# Design review: a minibinder against a Mutator family transposase

The starting design is a 67-residue minibinder that lays two helices against a largely helical surface of a Mutator family transposase from Bacillales.

Target sequence, possibly one domain of the protein: MSTREIGKFIERILGKAYSPSTISRMTDIVKEDIEKWHKRPLHKRYSVLYLDGLYVKLRRDTVEKEVIYVVLGVNEEGYREILDFFVGGQESAYGWQEILQHLYQRGVKEVLLGVFDGLPGLEEAFKAVYPKADVQRCVVHKVRNTLNRVRKKDQFEVAEDLKLIYRAPNKEMALQMFQQFESKWSSKYPREVQSWANELDVLLTFMDYPSSIRSVIYTTNAIERTIKEIRKRLKPMNSLSSLEAAEKVVYLTIQDFNEKWAGRKLRGFAEAHEALQQMFEKRYN

Starting design: MSKKEKKKEREDEMVKIFREIRRLTLEAAYVVGEMVKDGKKVPAGKKRLAEIRRERKKLMKELLRLA

Predicted complex (target, then binder):
């Protein structure tokens, strides 16, 4: 609520005939805060990192689409926090690798799981920084993409058959359900079946994790509300907004989320705490 | 006082109010960090965050009025 009003204030002062000195005195203070926040030390252990980005229109020399990269972390105690953001050009595996290397330098040494969508090269970039971490692809996006590529008359039946896979009680049963799915649909939708086969390991990773957290780690939903709010707050600024103004709105939006989440563990993580600690010990000790 | 001097006084007051909003935002970030580190600090931290949010809202209303 209050950070939304700060965004409105920034927009208002940029639209009025205030002196460059006055604008600089206000906005440079926030710029320094953002720079310090990007460099702040972080926790050593994060059970989960969620990676997601959004495209926005921003003004540099001309109006260009930019990506805002966002990293949400759940630490070993189960508390979530937006750890970093970066505004860059087109979303890329290189951009993600740089952000992850920066997190590593800020103290994030041990990660169990990265959760993100299927940007080419992103899995490799993530594993280059966190080689002992698992990868989870967003199952919801995978299902949606599959359904968009099958005939409308088959969509309900395909969706129900896919549920048998990712709602299976364990990975062994999920593989059996996939074999049935493959047998049923391979002749009609060979590309979609092969796509699931190729990615099955990273689509089912969540089944290696405590059951209490599976519903929050098999999708990118945990970060999507933050992404939606950032987009909403930037939308009134239109393409006339500078990169610097957008960074301030994103920063303030992130602070609002981190303040609201403080002191509340993400659903299921309190129950999973001991099991996740044992996973850290096995993997990193 | 000239019109120029009154405009400068208003802008200086706006900067002063914005600096206080900034200070409160930095304190909130510190409080969040402490609550994440130590669950025993959560009740006091929640109370302080609520106070900060109320004060920032009051200051922002005044700032928007001056703008």
């Amino acid at each position: 609520m209050s950070t939304r009003e700060i965004g409105k204030f920034i927009e208002r002062i940029l639209g009025k005939a205030y002196s460059p000195s006055t604008i600089s005195r206000m906005t440079d203070i926030v710029k320094e805060d953002i720079e310090k926040w990007h460099k702040r030390p972080l926790h050593k252990r994060y059970s989960v990192l969620y990676l997601d980005g959004l495209y926005v229109k921003l003004r540099r020399d001309t109006v260009e689409k930019e990506v805002i990269y966002v990293v949400l972390g759940v630490n070993e105690e189960g508390y979530r926090e937006i750890l970093d953001f970066f505004v860059g050009g087109q979303e890329s595996a290189y951009g993600w690798q740089e952000i992850l290397q920066h997190l590593y330098q800020r103290g994030v040494k041990e990660v169990l799981l990265g959760v993100f969508d299927g940007l080419p090269g992103l899995e490799e970039a993530f594993k280059a920084v966190y080689p002992k971490a698992d990868v989870q692809r967003c199952v919801v996006h995978k299902v949606r993409n599959t359904l968009n590529r099958v005939r409308k008359k088959d969509q309900f039946e395909v969706a129900e058959d896919l549920k048998l896979i990712y709602r299976a009680p364990n990975k062994e049963m999920a593989l059996q359900m996939f074999q049935q799915f493959e047998s049923k649909w391979s002749s009609k939708y060979p590309r979609e079946v092969q796509s699931w086969a190729n990615e099955l390991d990273v689509l089912l990773t969540f089944m290696d994790y405590p059951s209490s957290i599976r519903s929050v780690i098999y999708t990118t939903n945990a970060i999507e509300r933050t992404i939606k709010e950032i987009r909403k707050r930037l939308k009134p600024m239109n393409s006339l907004s500078s990169l610097e103004a957008a960074e301030k709105v994103v920063y303030l939006t992130i602070q609002d989320f981190n303040e609201k989440w403080a002191g509340r563990k993400l659903r299921g993580f309190a129950e999973a705490h001991e099991a996740l600690q044992q996973m850290f010990e096995k993997r990193y000790n | 006082m000239s019109k120029k001097e009154k405009k400068k006084e208003r802008e200086d007051e706006m900067v002063k109010i914005f600096r206080e909003i900034r200070r409160l935002t930095l304190e909130a970030a510190y409080v969040v960090g402490e609550m994440v580190k130590d669950g025993k600090k959560v009740p006091a931290g929640k109370k302080r965050l609520a106070e900060i949010r109320r004060e920032r809202k009051k200051l922002m209303k005044e700032l928007l009025r001056l703008a």

On the binder's first helix, M14, V15 and F18 cover a hydrophobic patch that includes target F9, Y18, M26 and V30. Around it, binder E11 hydrogen-bonds to target T22, while binder D12 and R22 form salt bridges with target R25 and D33. The second helix rests M60 and L63 on target F9 and pairs R53 and R56 with target D256 and E259.

Nothing here is measured in a lab: the structures are predicted, and each effect is judged by how a model rates the interface. Each design is made from, and compared with, the best one so far, called the template.

## Design 1: R53H and R56L

Together, R53H and R56L are expected to hurt badly. In the template, these second-helix arginines form salt bridges with target D256 and E259. Histidine is mostly uncharged and leucine is nonpolar, so lost charge pairing is a plausible cause, though the model cannot place this variant reliably.

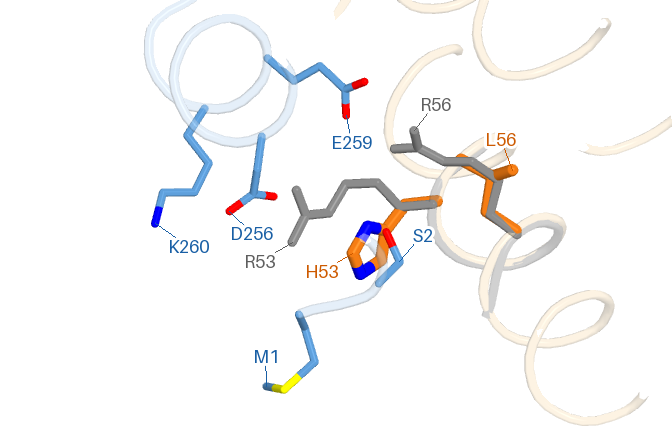
R53H and R56L are overlaid on the template's pose near target D256 and E259, with old side chains gray, new ones orange and target residues blue. Only one of the repeated predictions is pictured each time, with dashes for its possible hydrogen bonds; some don't hold up in repeat predictions, and the text doesn't count them.

## Design 2: E11K and L26F

With E11K and L26F, both on the first helix, the modelled interaction gets much weaker. Lysine reverses the charge of a residue that hydrogen-bonds to target T22, and phenylalanine adds bulk where leucine meets target D33. Either could disturb the fit, and there is no dependable pose to distinguish them.

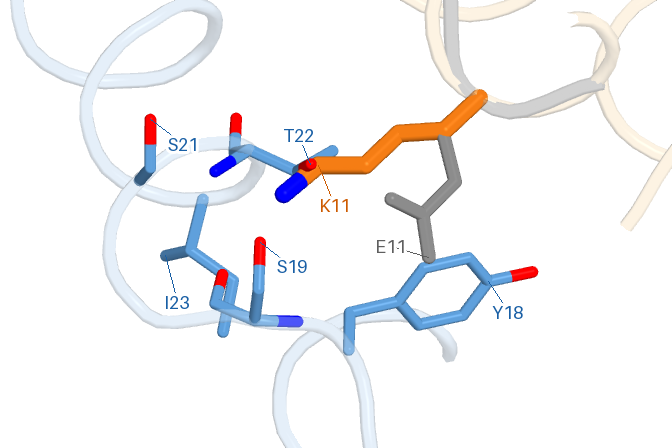
E11K is overlaid on the template's pose beside target Y18, S19 and T22.

## Design 3: E11N and R56K

The pair E11N and R56K weakens the modelled interaction. Asparagine may be too short to reproduce glutamate's bond to target T22. Lysine keeps the charge facing target E259 but lacks arginine's forked hydrogen-bonding group. The pose is uncertain, so both explanations are tentative.

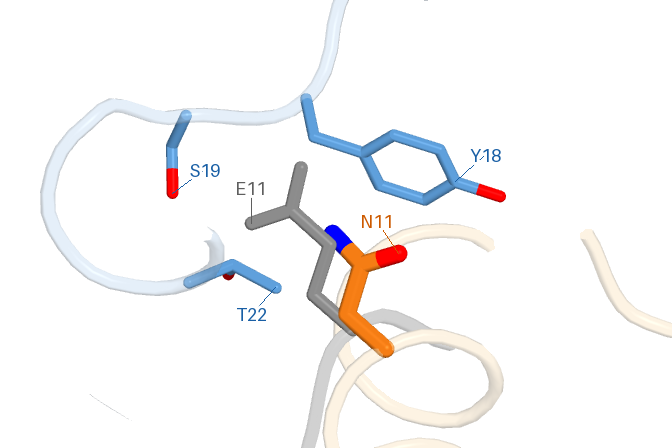
E11N is shown with target Y18, S19 and T22.

## Design 4: R22K and L49H

Combining R22K with L49H is expected to hurt. Binder R22 lies against target I29 and pairs with D33, while L49, on the second helix, only grazes target E259 and A262. Lysine may pack differently, or histidine may unsettle the binder's fold, but no trustworthy pose emerges to support either idea.

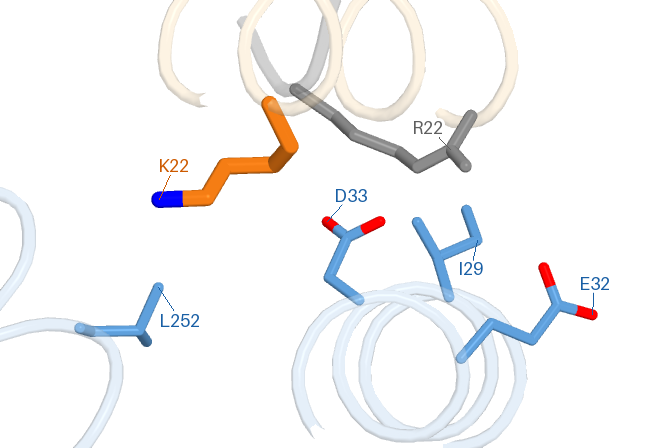
R22K is shown among target I29, E32, D33 and L252.

## Design 5: I21P and L63N

A far weaker modelled interaction follows from I21P and L63N. Binder I21 hardly reaches target I6, but proline tends to break a helix wherever it interrupts one. Asparagine replaces a leucine that covers target F9 with a polar group. Both are plausible liabilities, and the binder's placement becomes unclear.

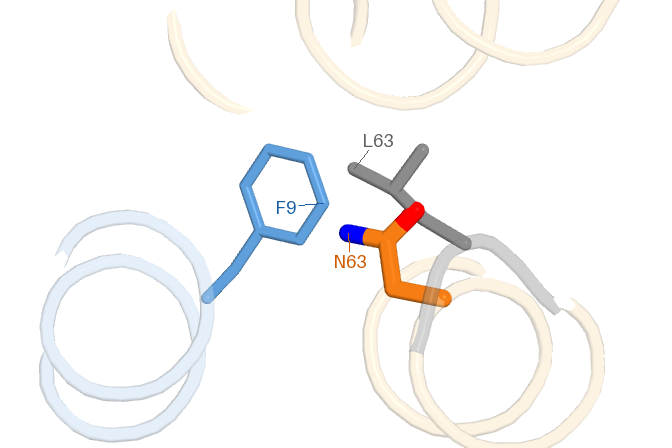
L63N is overlaid on the template's pose next to target F9.

## Design 6: M60F

On its own, M60F is expected to hurt. The binder's flexible methionine fits against target E5, I6 and F9. A rigid ring may be harder to accommodate in this template, although the predicted pose is too uncertain to show a clash. The starting design remains the template.

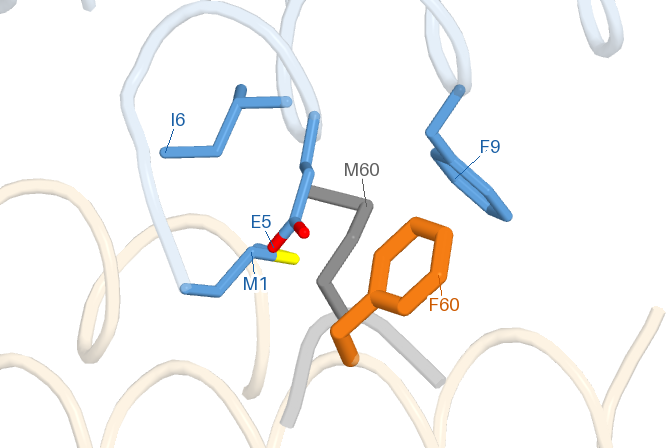
M60F is shown beside target M1, E5, I6 and F9.

## Design 7: K37R and M60F

When K37R accompanies M60F, the modelled interaction gets much stronger, and this design becomes the template. Binder K37, at the far end of the first helix, only brushes target H43. Arginine lies along the target loop of P41, L42 and H43 and hydrogen-bonds to the P41 backbone. Binder F60 meets target M1, E5 and F9.

Elsewhere, binder F18 gains target I10 and binder T25 gains target Q255, while binder V36 and V42 lose contacts. Only K37R separates this design from the previous one, so arginine makes the difference when F60 is present, probably by anchoring that end of the helix.

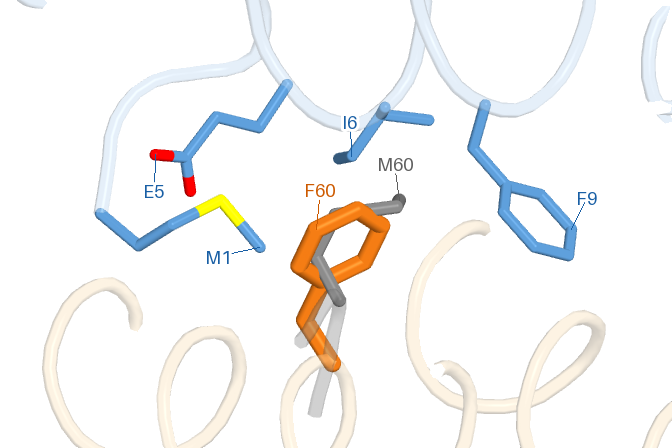
M60F, here made alongside K37R, is shown with target M1, E5, I6 and F9.

## Design 8: E11W and R56F

Introducing E11W and R56F weakens the modelled interaction sharply. In the template, binder E11 bonds to target T22, and binder R56 engages both target E259 and the M1 backbone. Bulky aromatic rings are probably poor substitutes at these polar sites, though the new contacts cannot be determined.

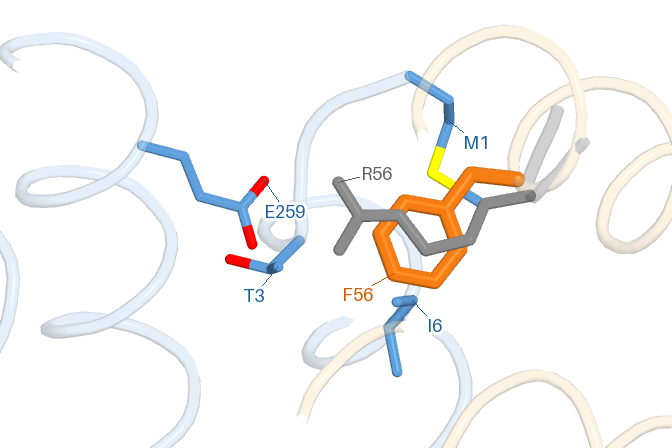
R56F is overlaid on the template's pose near target M1, T3, I6 and E259.

## Design 9: K8R and Y30F

K8R and Y30F leave the modelled interaction about the same, and neither is kept. Binder position 8 has no persistent target contact with either side chain. Phenylalanine at 30 loses tyrosine's hydrogen bond to the target K36 backbone but still rests on R40, suggesting that the hydroxyl is dispensable.

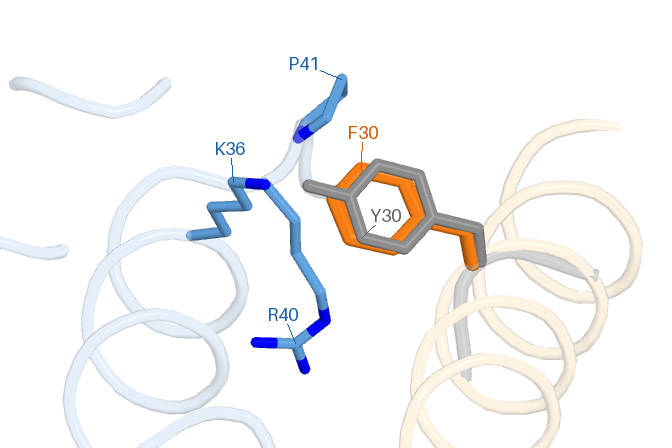
Y30F is shown with target K36, R40 and P41.

## Design 10: V15Q and A29H

The first-helix mutations V15Q and A29H are expected to hurt greatly. Binder V15 sits against target R25 and M26, and binder A29 lies at the edge of contact with target W37 and Q255. Larger, more polar side chains may crowd these sites, but the model offers no reliable arrangement to check.

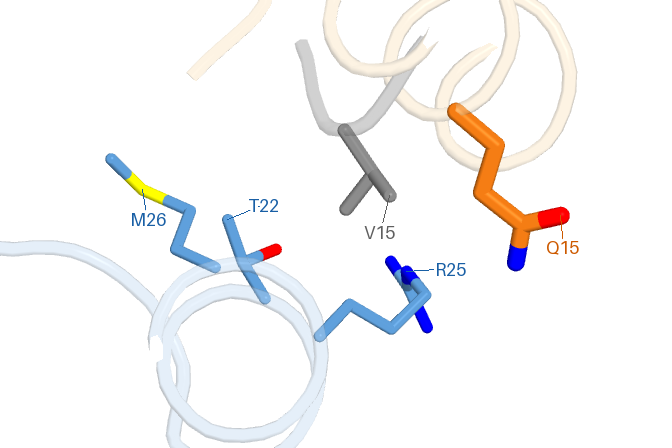
V15Q is shown beside target T22, R25 and M26.

## Design 11: K57T

K57T makes no appreciable difference to the modelled interaction, so the template stands. On the second helix, lysine's packing against target M1 gives way to a hydrogen bond from threonine to that residue's backbone. One modest contact may simply replace another.

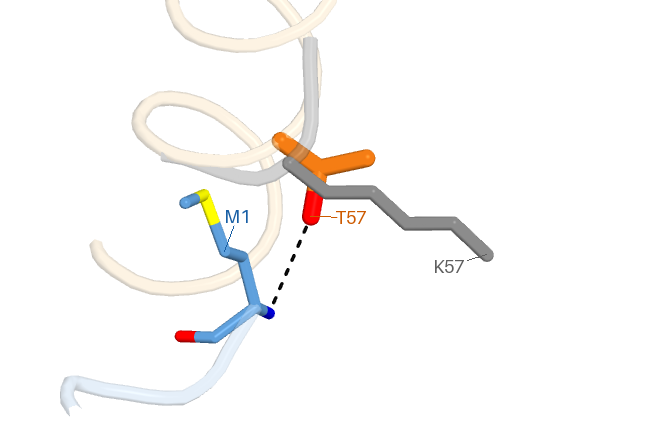
K57T is shown next to target M1.

## Design 12: Y30E and R37T

The modelled interaction gets much weaker with Y30E and R37T. Glutamate loses tyrosine's hold on target K36 and R40, despite their opposite charge to its own. Threonine touches and hydrogen-bonds to target H43 but does not reach P41 or L42. A looser grip on this loop likely explains the result, though the two mutations' shares are unknown.

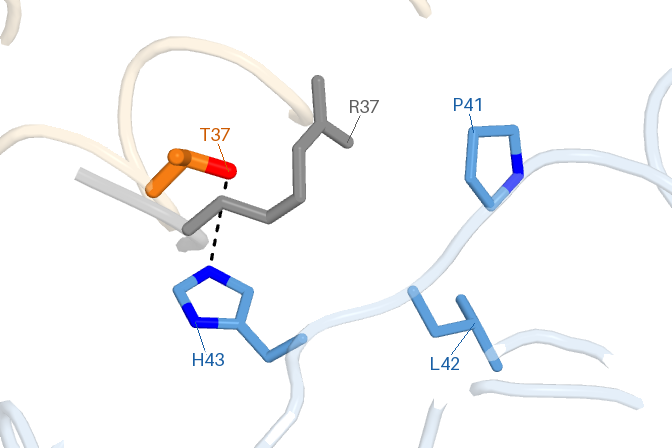
R37T is shown against target P41, L42 and H43.

## Design 13: R22M

R22M is expected to help, and it joins the template. Arginine, midway along the first helix, forms a salt bridge with target D33 and a hydrogen bond to the I29 backbone. Methionine gives up both, keeps the packing on target I29 and V30, and adds L252. These nonpolar neighbours appear to suit an uncharged side chain. Small shifts elsewhere may contribute, including a new bond from binder E11 to the target S19 backbone.

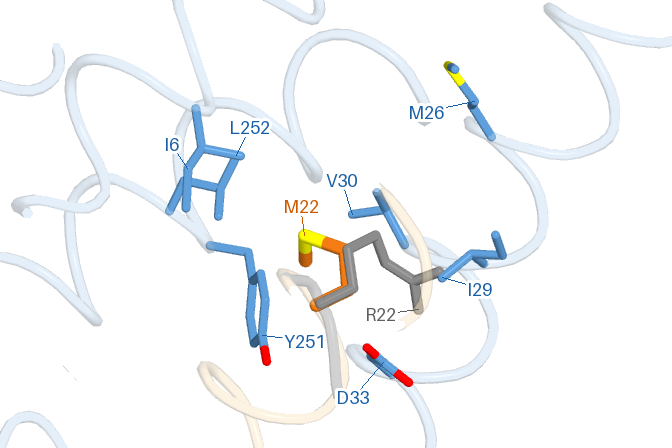
R22M is shown among target I29, V30, D33 and L252.

## Design 14: R53D

After R53D, the modelled interaction is essentially unchanged, and the mutation is not carried forward. In this template, binder R53 no longer pairs with target D256 and instead bonds to target M1, backbone to backbone. Aspartate also bonds to that backbone, which may explain why charge reversal is tolerated.

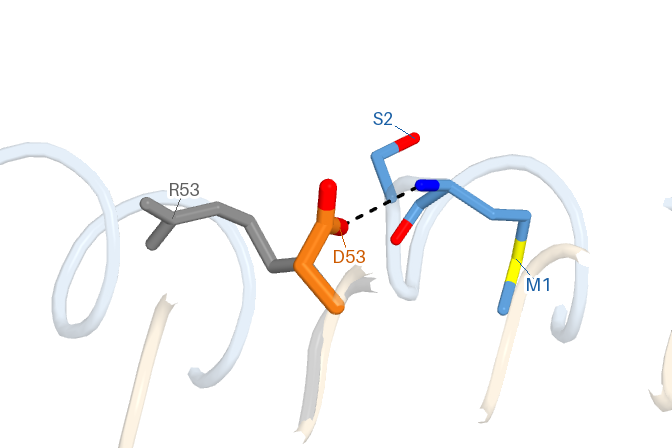
R53D is shown with target M1 and S2.

## Design 15: F60L

F60L is expected neither to help nor to hurt, and the template keeps phenylalanine. Leucine retains target M1 and E5 but loses I6 and F9, so the ring's extra reach seems to add little here.

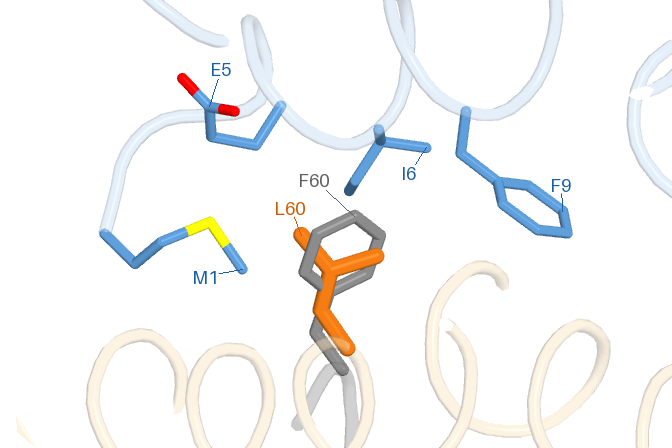
F60L is shown beside target M1, E5, I6 and F9.

## The final design: R22M, K37R and M60F

Design 13 is the best overall, with a modelled interaction much stronger than that of the starting design.

Final sequence: MSKKEKKKEREDEMVKIFREIMRLTLEAAYVVGEMVRDGKKVPAGKKRLAEIRRERKKLFKELLRLA

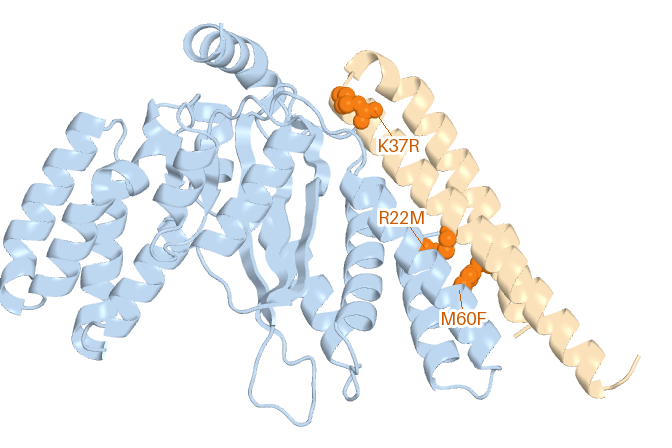
The whole final complex shows the target in pale blue and the binder in pale orange, with R22M, K37R and M60F as orange spheres.

## What this target wants from a binder

The predictions favor a nonpolar face on the first helix, with binder M14, V15, F18 and M22 covering the patch around target F9, M26, I29, V30 and L252. They also favor arginine at 37, reaching along the target loop from P41 to H43. Direct comparisons support M22 and R37, whereas M14 and F18 are supported only by their contacts.

Around that core, the predictions favor keeping binder E11 facing target S19 and T22, R56 facing target E259, an aromatic ring at 30 against target R40, and L63 on target F9. Each of these preferences is inferred from paired mutations. Binder positions 8, 53 and 57 tolerate the substitutions tried in later templates, and position 60 accepts phenylalanine or leucine once M22 and R37 are present.

The same paired evidence argues against proline within the first helix, larger polar residues at 15 and 29, and aromatic replacements for the polar contacts at 11 and 56.